Q: Which surface of the target does this nanobody cover? Here are the sequences.

Target, tropinesterase from Xanthobacteraceae: MVPPTTDVIDTPAGAIECLRVAGGADPARGSFILLHGIQGTAASWSAVAARLGGERVILMPNLRGRGRSLSPPSPEAYTLAHFAADLHAVIEAAPAPVTLVGWSMGVLVALSYLSRHDPARLDGLVLASGTACAGTEAVWFHSDSHEGLAEEARLRAERLALSAYATPVAVAGAWQSVRNADLSAALAGIVLPTLVLHGAEDDQCPLAHGRRIAEGIPGARLDVWPGAGHNLMAQDPERFAQALLRLYAAARGDMLAATQ

Starting nanobody: EVQLVESGGGVVQPGGSLRLSCAASGFTISDYAMYWYRQAAGIERELIASILTDGITNYVDSVKGRFTISRDNSENTMYLQMNSLRAEDTGLYYCAAKNAWEYPPPMYWGQGTLVTVSS

Predicted starting complex, target first:
């Protein structure tokens, strides 16, 4: 396994640390961008990235408040719109075309990006263990104070077996943004080849949320994992990696057929 | 054999109303997400309304508040109630259906029904 290297991507708001695995991949084949969850970091993807091989460049950004990326002191600087702007800078720096992969909060970040930006550099979308609208059914945190939220976030990270996690202020800002977001209207405009992955036993985002995403995006397919929970990358990283590679292979075949 | 048949199109004055129907056969509409698309002359089809298997509805901004998508599972039929019609609503209206669990997820299409809004 080739260890990742680190890129720093400058944005108007500051620097974004991005882990990269190239492994001799041809940049003309584009890249995967893998988006972590609300508490996670790029490290959430290490097992999946190890199994993607040298087919494409793999980019795993640390969104603000994670790793060595910019860390504003105020929770108001950690909204889905801010994460979408961080993602935009990563997509513009990435070898195109890009398959965009979001896990958990990363689904909302991807949808927020798509509601704001031209998808022209994207060739596919993978939305795992996510929601377009948390509402009252997907409750990740219960505390109403920053101190209580920080402790709750630490305990949640332990339950989910996260190897590293976001600053407390980043989690507090992100949760306020997530709990108030409804990106359901953005789904109808997505014309990318889309795969929705969801564990049948997901206790953080109910399966119905994955179903709503897959139905709201006309071209999407839903792949339900029986017996799986929220963290699909930890439960079966090989199956996750194969799903990404199959989506890419299908898009590549369609692209080649279209040029004939 | 899966079939979708649209009806209810016609000529209507601005400000008028029409109700489109999409009768389905060969499948049970309660298992499918259902969609209305509109195609004006020389333009790509655009999604304008959807109703998901759990009853959640979505609309594009240009029709929100004027159009209502609904379905009657006992009649195996989806509807589009179109009110306050405008000239820009003129076009060919298609219904479509998708079961997201199918692989690959095909979109099934009707043949379309024409709506003309003219003075």
């Amino acid at each position: 396994m080739v260890p990742p290297t680190t890129d720093v991507i400058d944005t108007p708001a500051g620097a974004i640390e991005c882990l990269r695995v190239a492994g001799g991949a041809d940049p003309a084949r584009g890249s995967f961008i893998l988006l972590h969850g609300i508490q996670g970091t790029a490290a959430s993807w290490s097992a999946v990235a190890a199994r993607l091989g040298g087919e494409r460049v793999i980019l795993m950004p640390n969104l603000r408040g994670r790793g060595r990326s910019l860390s504003p002191p105020s929770p108001e600087a950690y909204t889905l719109a801010h994460f979408a702007a961080d993602l935009h800078a990563v997509i513009e720096a990435a070898p195109a075309p890009v398959t965009l992969v979001g896990w958990s909060m990363g689904v909302l970040v991807a949808l927020s990006y798509l509601s704001r930006h031209d998808p022209a550099r994207l060739d596919g979308l993978v939305l795992a263990s996510g929601t377009a609208c948390a509402g009252t059914e997907a409750v990740w945190f219960h505390s109403d104070s920053h101190e209580g939220l920080a402790e709750e976030a630490r305990l949640r990270a332990e339950r989910l077996a996260l190897s590293a996690y976001a600053t407390p202020v980043a989690v507090a800002g992100a949760w306020q943004s997530v709990r108030n977001a409804d990106l359901s209207a953005a789904l109808a405009g997505i014309v990318l080849p889309t795969l929705v992955l969801h564990g049948a036993e997901d206790d953080q985002c109910p399966l119905a949320h994955g179903r709503r995403i897959a139905e709201g995006i006309p071209g999407a397919r839903l792949d339900v994992w029986p017996g799986a929970g929220h963290n699909l990358m930890a439960q079966d990283p090989e199956r996750f990696a194969q799903a990404l590679l199959r989506l890419y292979a299908a898009a590549r075949g369609d692209m080649l057929a279209a040029t004939q | 054999e899966v079939q979708l048949v649209e009806s209810g199109g016609g000529v209507v004055q601005p400000g008028g109303s029409l109700r489109l129907s999409c009768a389905a056969s060969g499948f049970t509409i309660s298992d499918y997400a259902m969609y209305w698309y509109r195609q004006a002359a020389g333009i790509e089809r655009e999604l304008i309304a959807s109703i998901l298997t759990d009853g959640i509805t979505n609309y594009v901004d240009s029709v929100k508040g004027r159009f209502t998508i609904s379905r009657d599972n006992s009649e195996n039929t989806m509807y589009l109630q179109m009110n306050s019609l405008r000239a820009e609503d003129t076009g060919l209206y298609y219904c479509a259906a998708k079961n997201a669990w199918e692989y690959p997820p095909p979109m099934y299409w009707g043949q379309g029904t024409l709506v003309t809004v003219s003075s």

A: It covers helical residues around S184 to A188 and R211 to G216, a loop from I217 to G219, and a strand from A220 to V224. All structures and outcomes here are computed, so they are plausible but untested. Numbering is sequential along each chain, not by an antibody scheme.

Q: What does I56L do in the binder's CDR2?

A: I56 rests against target R212. The variant scores level with the start, which remains the working design. The leucine only grazes target S184.

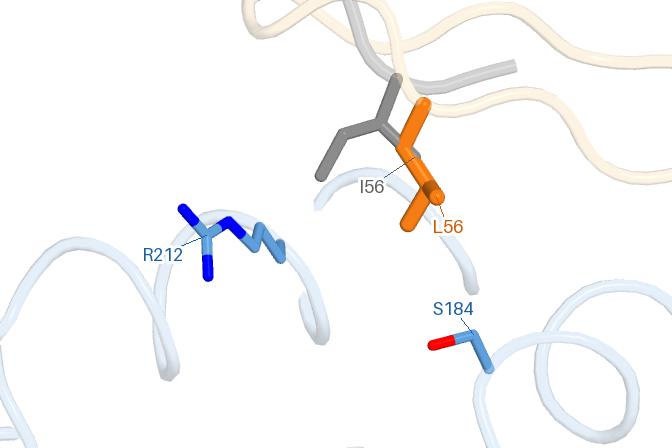
I56L near target S184 and R212, with the old side chain gray, the new one orange and target residues blue. These views use one predicted model apiece and draw its polar contacts as dashes; some don't hold up in repeat predictions, and the text doesn't count them.

Q: And Y103Q, in CDR3?

A: Y103 lies against target R221. Predicted affinity rises, and Y103Q enters the working design. The glutamine only brushes target R221 and L222, so its contacts don't explain the gain.

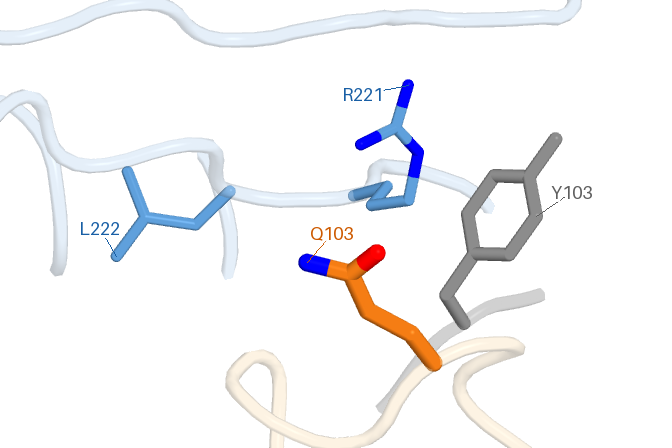
Y103Q beside target R221 and L222.

Q: How does I56L fare on that background?

A: I56 still meets target R212. The predicted effect is neutral, so isoleucine stays. Leucine makes the same contact here.

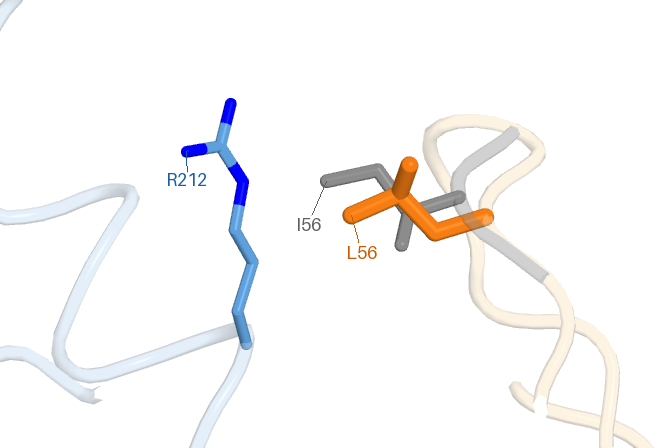
I56L beside target R212.

Q: What about M107R, in CDR3?

A: M107 sits against target P218. The variant ties with the working design and is set aside. Arginine finds no lasting partner. Binder Y35 loses target P218 and binder K98 loses some backbone hydrogen bonds, while CDR3 gains contacts with target G219, R221 and L222, perhaps in compensation.

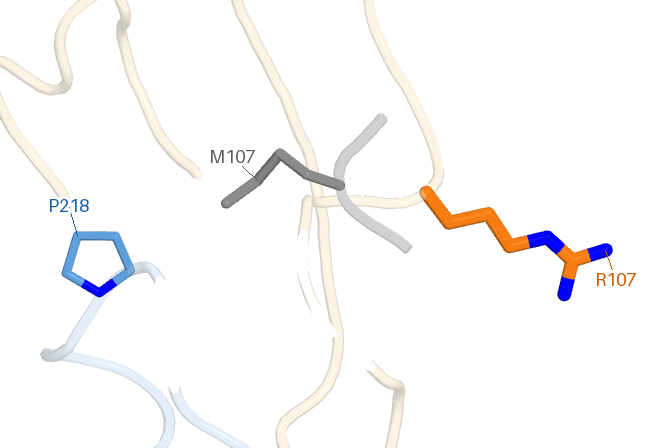
M107R near target P218.

Q: And W101E, in the same loop?

A: W101 lies across target R211, L222 and V224. The variant far outperforms the working design in silico, and the change is kept. Glutamate forms a salt bridge with R211 and still touches L222, while binder A100 gains contact with target A214. Either the charge or simply a smaller, polar side chain could be responsible.

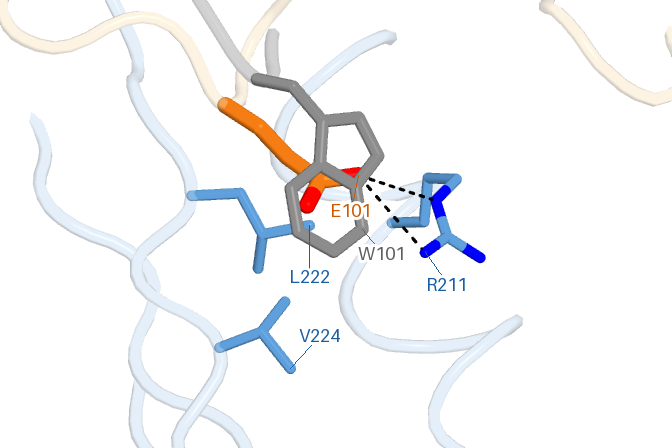
W101E with target R211, L222 and V224.

Q: What happens with Y35A and K98D together?

A: Y35, in CDR1, hydrogen-bonds to the backbone of target E215. K98, in CDR3, bonds to the target backbone at A214, I217, P218 and A220, and leans on P218. Predicted affinity falls steeply, and neither change is kept. The variant cannot be placed reliably on the target. Aspartate cannot donate hydrogen bonds to carbonyls as lysine does, a plausible cause, but the two changes cannot be separated here.

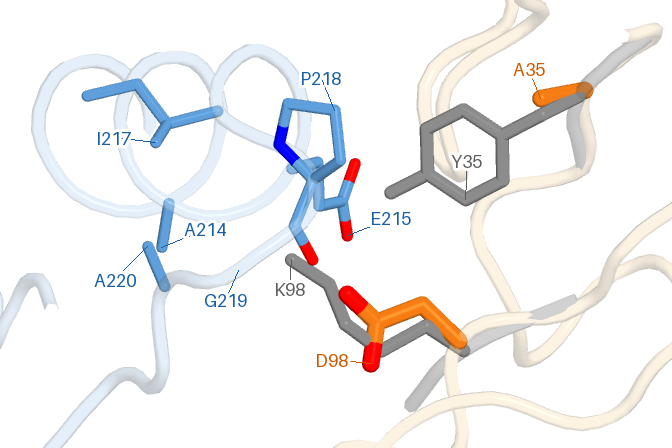
Y35A and K98D laid onto the earlier design's pose, with target A214, E215 and I217 to A220.

Q: And Y35K alone?

A: This replaces the tyrosine bonded to target E215's backbone. The variant scores far below the working design. Lysine keeps that bond, but binder L47 and K98 no longer lean on target P218, and binder Q103 loses a hydrogen bond it had acquired to target R221. The ring may support the surrounding interface, or a positive charge may fit poorly.

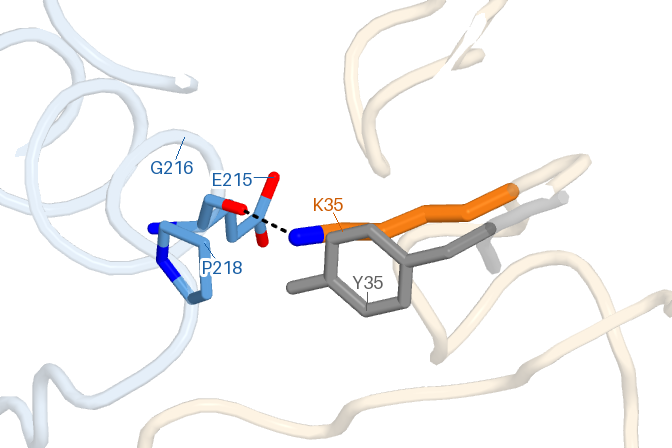
Y35K with target E215, G216 and P218.

Q: What about I56L with N58L, in CDR2?

A: I56 contacts target R212, and N58 hardly reaches target S184. The pair is superior by the score, and both join the working design. L56 keeps R212, L58 settles against S184, and binder L52 picks up target G216. Since I56L alone makes little difference, closer packing by L58 is the likelier cause.

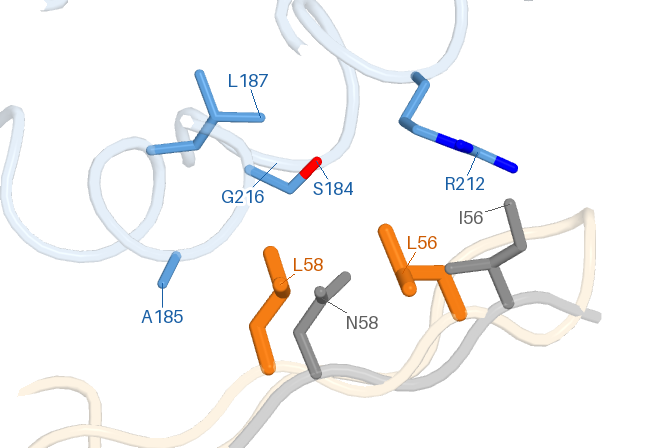
I56L and N58L with target S184, A185, L187, R212 and G216.

Q: How does L52K fare?

A: L52, in CDR2, nestles against target R212, E215 and G216. The predicted effect is strongly negative, so leucine stays. Lysine retains only E215, and binder L47, L58 and Q103 also lose contacts. Repulsion from R212 and poorer nonpolar packing may both contribute.

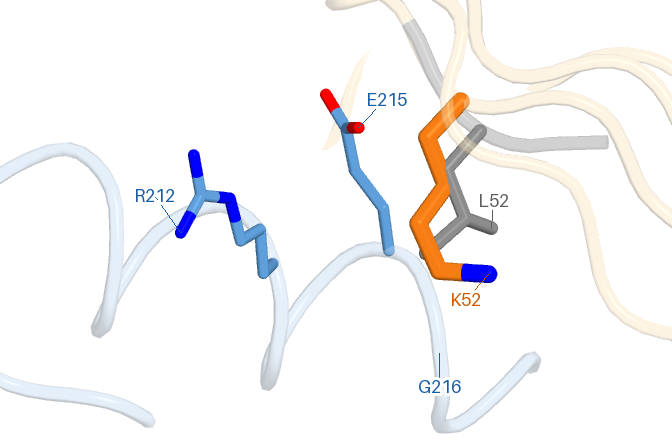
L52K with target R212, E215 and G216.

Q: And E101Q?

A: E101 pairs with target R211 and touches target L222. Predicted affinity holds steady, and E101 remains. Glutamine keeps L222 without the salt bridge, suggesting that W101E's gain owes more to replacing bulky tryptophan than to adding charge.

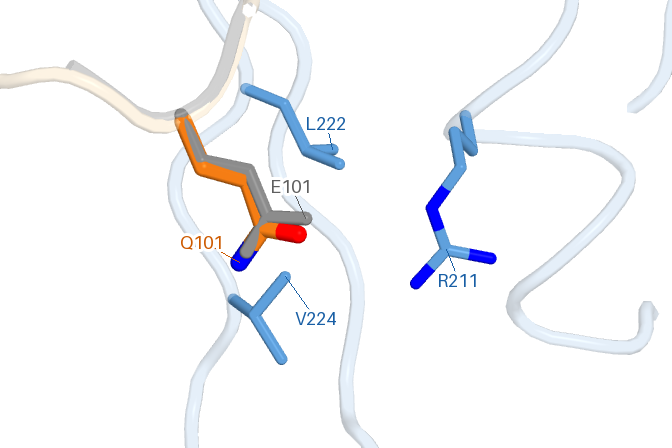
E101Q with target R211, L222 and V224.

Q: What does A33Y do, in CDR1?

A: A33 sits against target E215. The variant underperforms badly in silico and is dropped. No dependable arrangement of the complex emerges, possibly because a ring cannot fit where the methyl group sits.

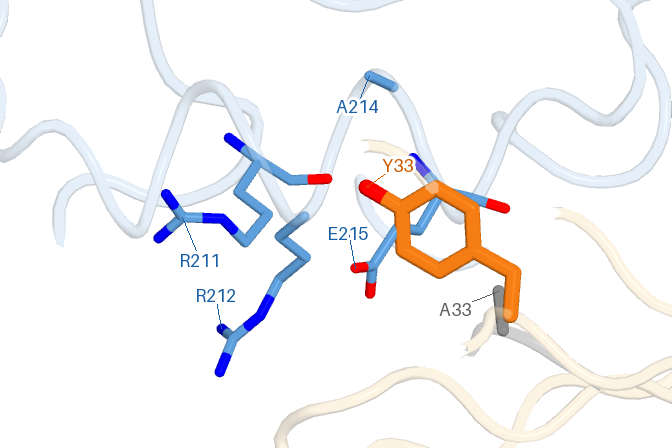
A33Y laid onto the earlier design's pose, with target R211, R212, A214 and E215.

Q: And T53N, in CDR2?

A: T53 touches target E215 and hydrogen-bonds to it through both backbone and side chain. The variant scores below the working design. Asparagine keeps the packing and the backbone bond but loses the side-chain bond, so threonine's hydroxyl seems better placed.

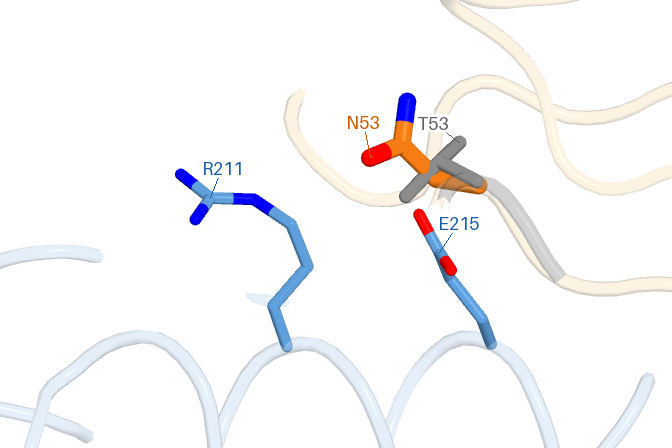
T53N with target R211 and E215.

Q: What about A100Y, in CDR3?

A: A100 touches target A214 and bonds backbone to backbone with target L222. The score is about unchanged, and alanine stays. Tyrosine bonds to the target backbone at A214 and A220 and spreads over A214, E215, R221 and L222. However, binder K98 loses its bonds to A214 and I217, and binder E101 leaves L222, so the new contacts appear merely to replace old ones.

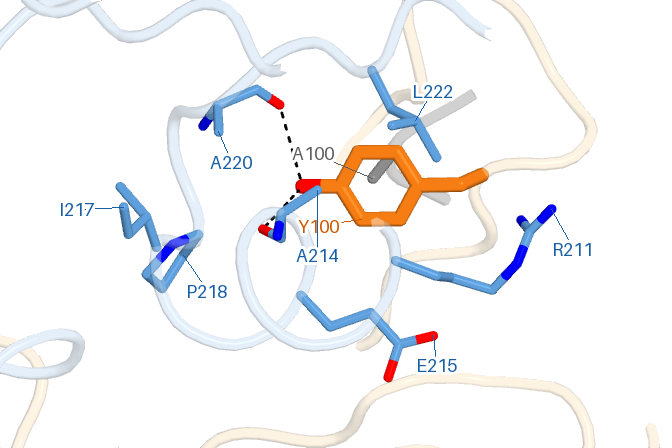
A100Y with target residues including A214, E215, A220 and L222.

Q: How does Y35H fare?

A: Y35 bonds to target E215's backbone and here also rests on target P218. The variant is inferior by the score, so tyrosine stays. Histidine scarcely reaches E215, while binder L52 loses target G216 and binder M107 loses P218. Taken with Y35K, this suggests the position needs both tyrosine's reach and its ring.

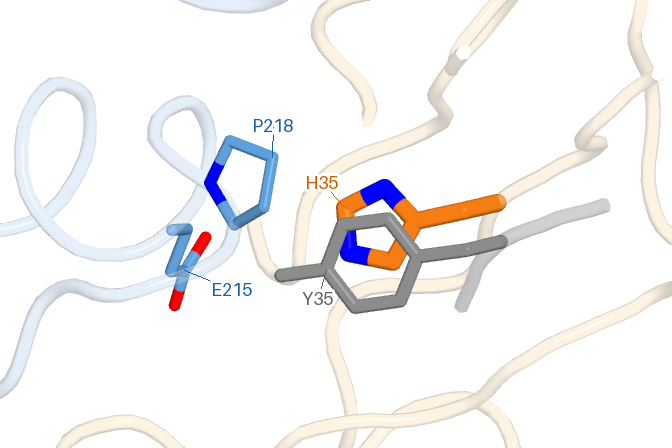
Y35H with target E215 and P218.

Q: And L56I?

A: L56 lies against target R212. The variant performs about equally in silico, and L56 remains. Isoleucine also touches R212, though binder L52 loses target G216. This points to N58L as the useful half of the earlier pair.

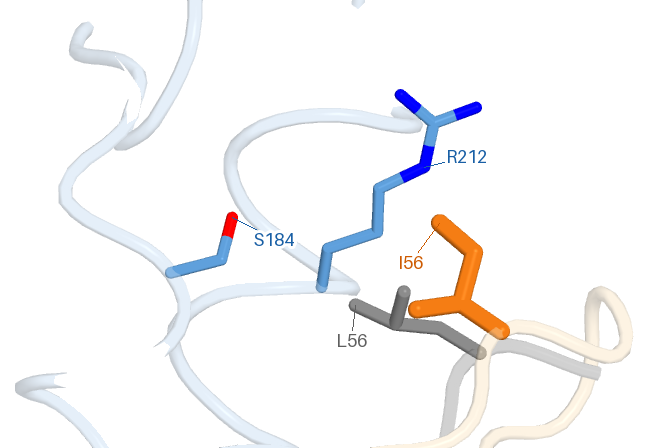
L56I with target S184 and R212.

Q: Which design ranks highest overall?

A: The one carrying I56L, N58L, W101E and Y103Q. It scores far above the start, and its interface is predicted with confidence.

Its sequence: EVQLVESGGGVVQPGGSLRLSCAASGFTISDYAMYWYRQAAGIERELIASILTDGLTLYVDSVKGRFTISRDNSENTMYLQMNSLRAEDTGLYYCAAKNAEEQPPPMYWGQGTLVTVSS

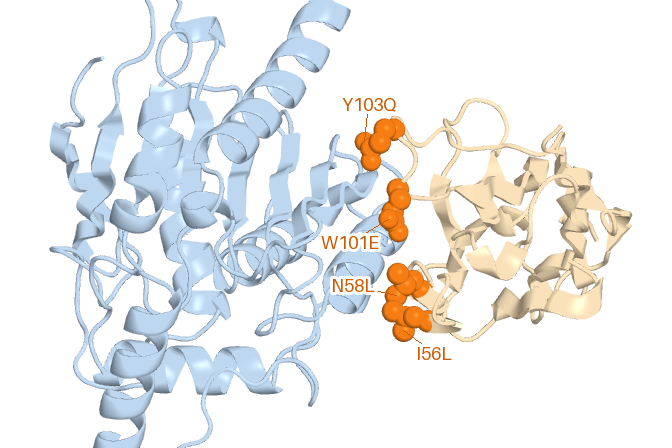
The final complex, with the target pale blue, the binder pale orange and side chains that differ from the start as orange spheres.

Q: What does this target want from a binder?

A: The predictions favor surrounding target E215 with a small binder residue at 33, tyrosine at 35, leucine at 52 and threonine's hydroxyl at 53. Binder K98 bonds to the backbone around target P218, though its contribution is never isolated, and binder D54, never varied, pairs with target R212.

Along the target's strand, they favor polar side chains over large aromatics: glutamate or glutamine at binder position 101, and glutamine at 103, which in the final design hydrogen-bonds to target R221 and the L222 backbone. Leucine at binder position 58 suits the surface at target S184. Positions 56, 100 and 107 tolerate the alternatives tried.

They disfavor bulk at 33, lysine at 35 or 52, histidine at 35, asparagine at 53, and Y35A combined with K98D. An added contact, even a salt bridge, need not raise predicted affinity.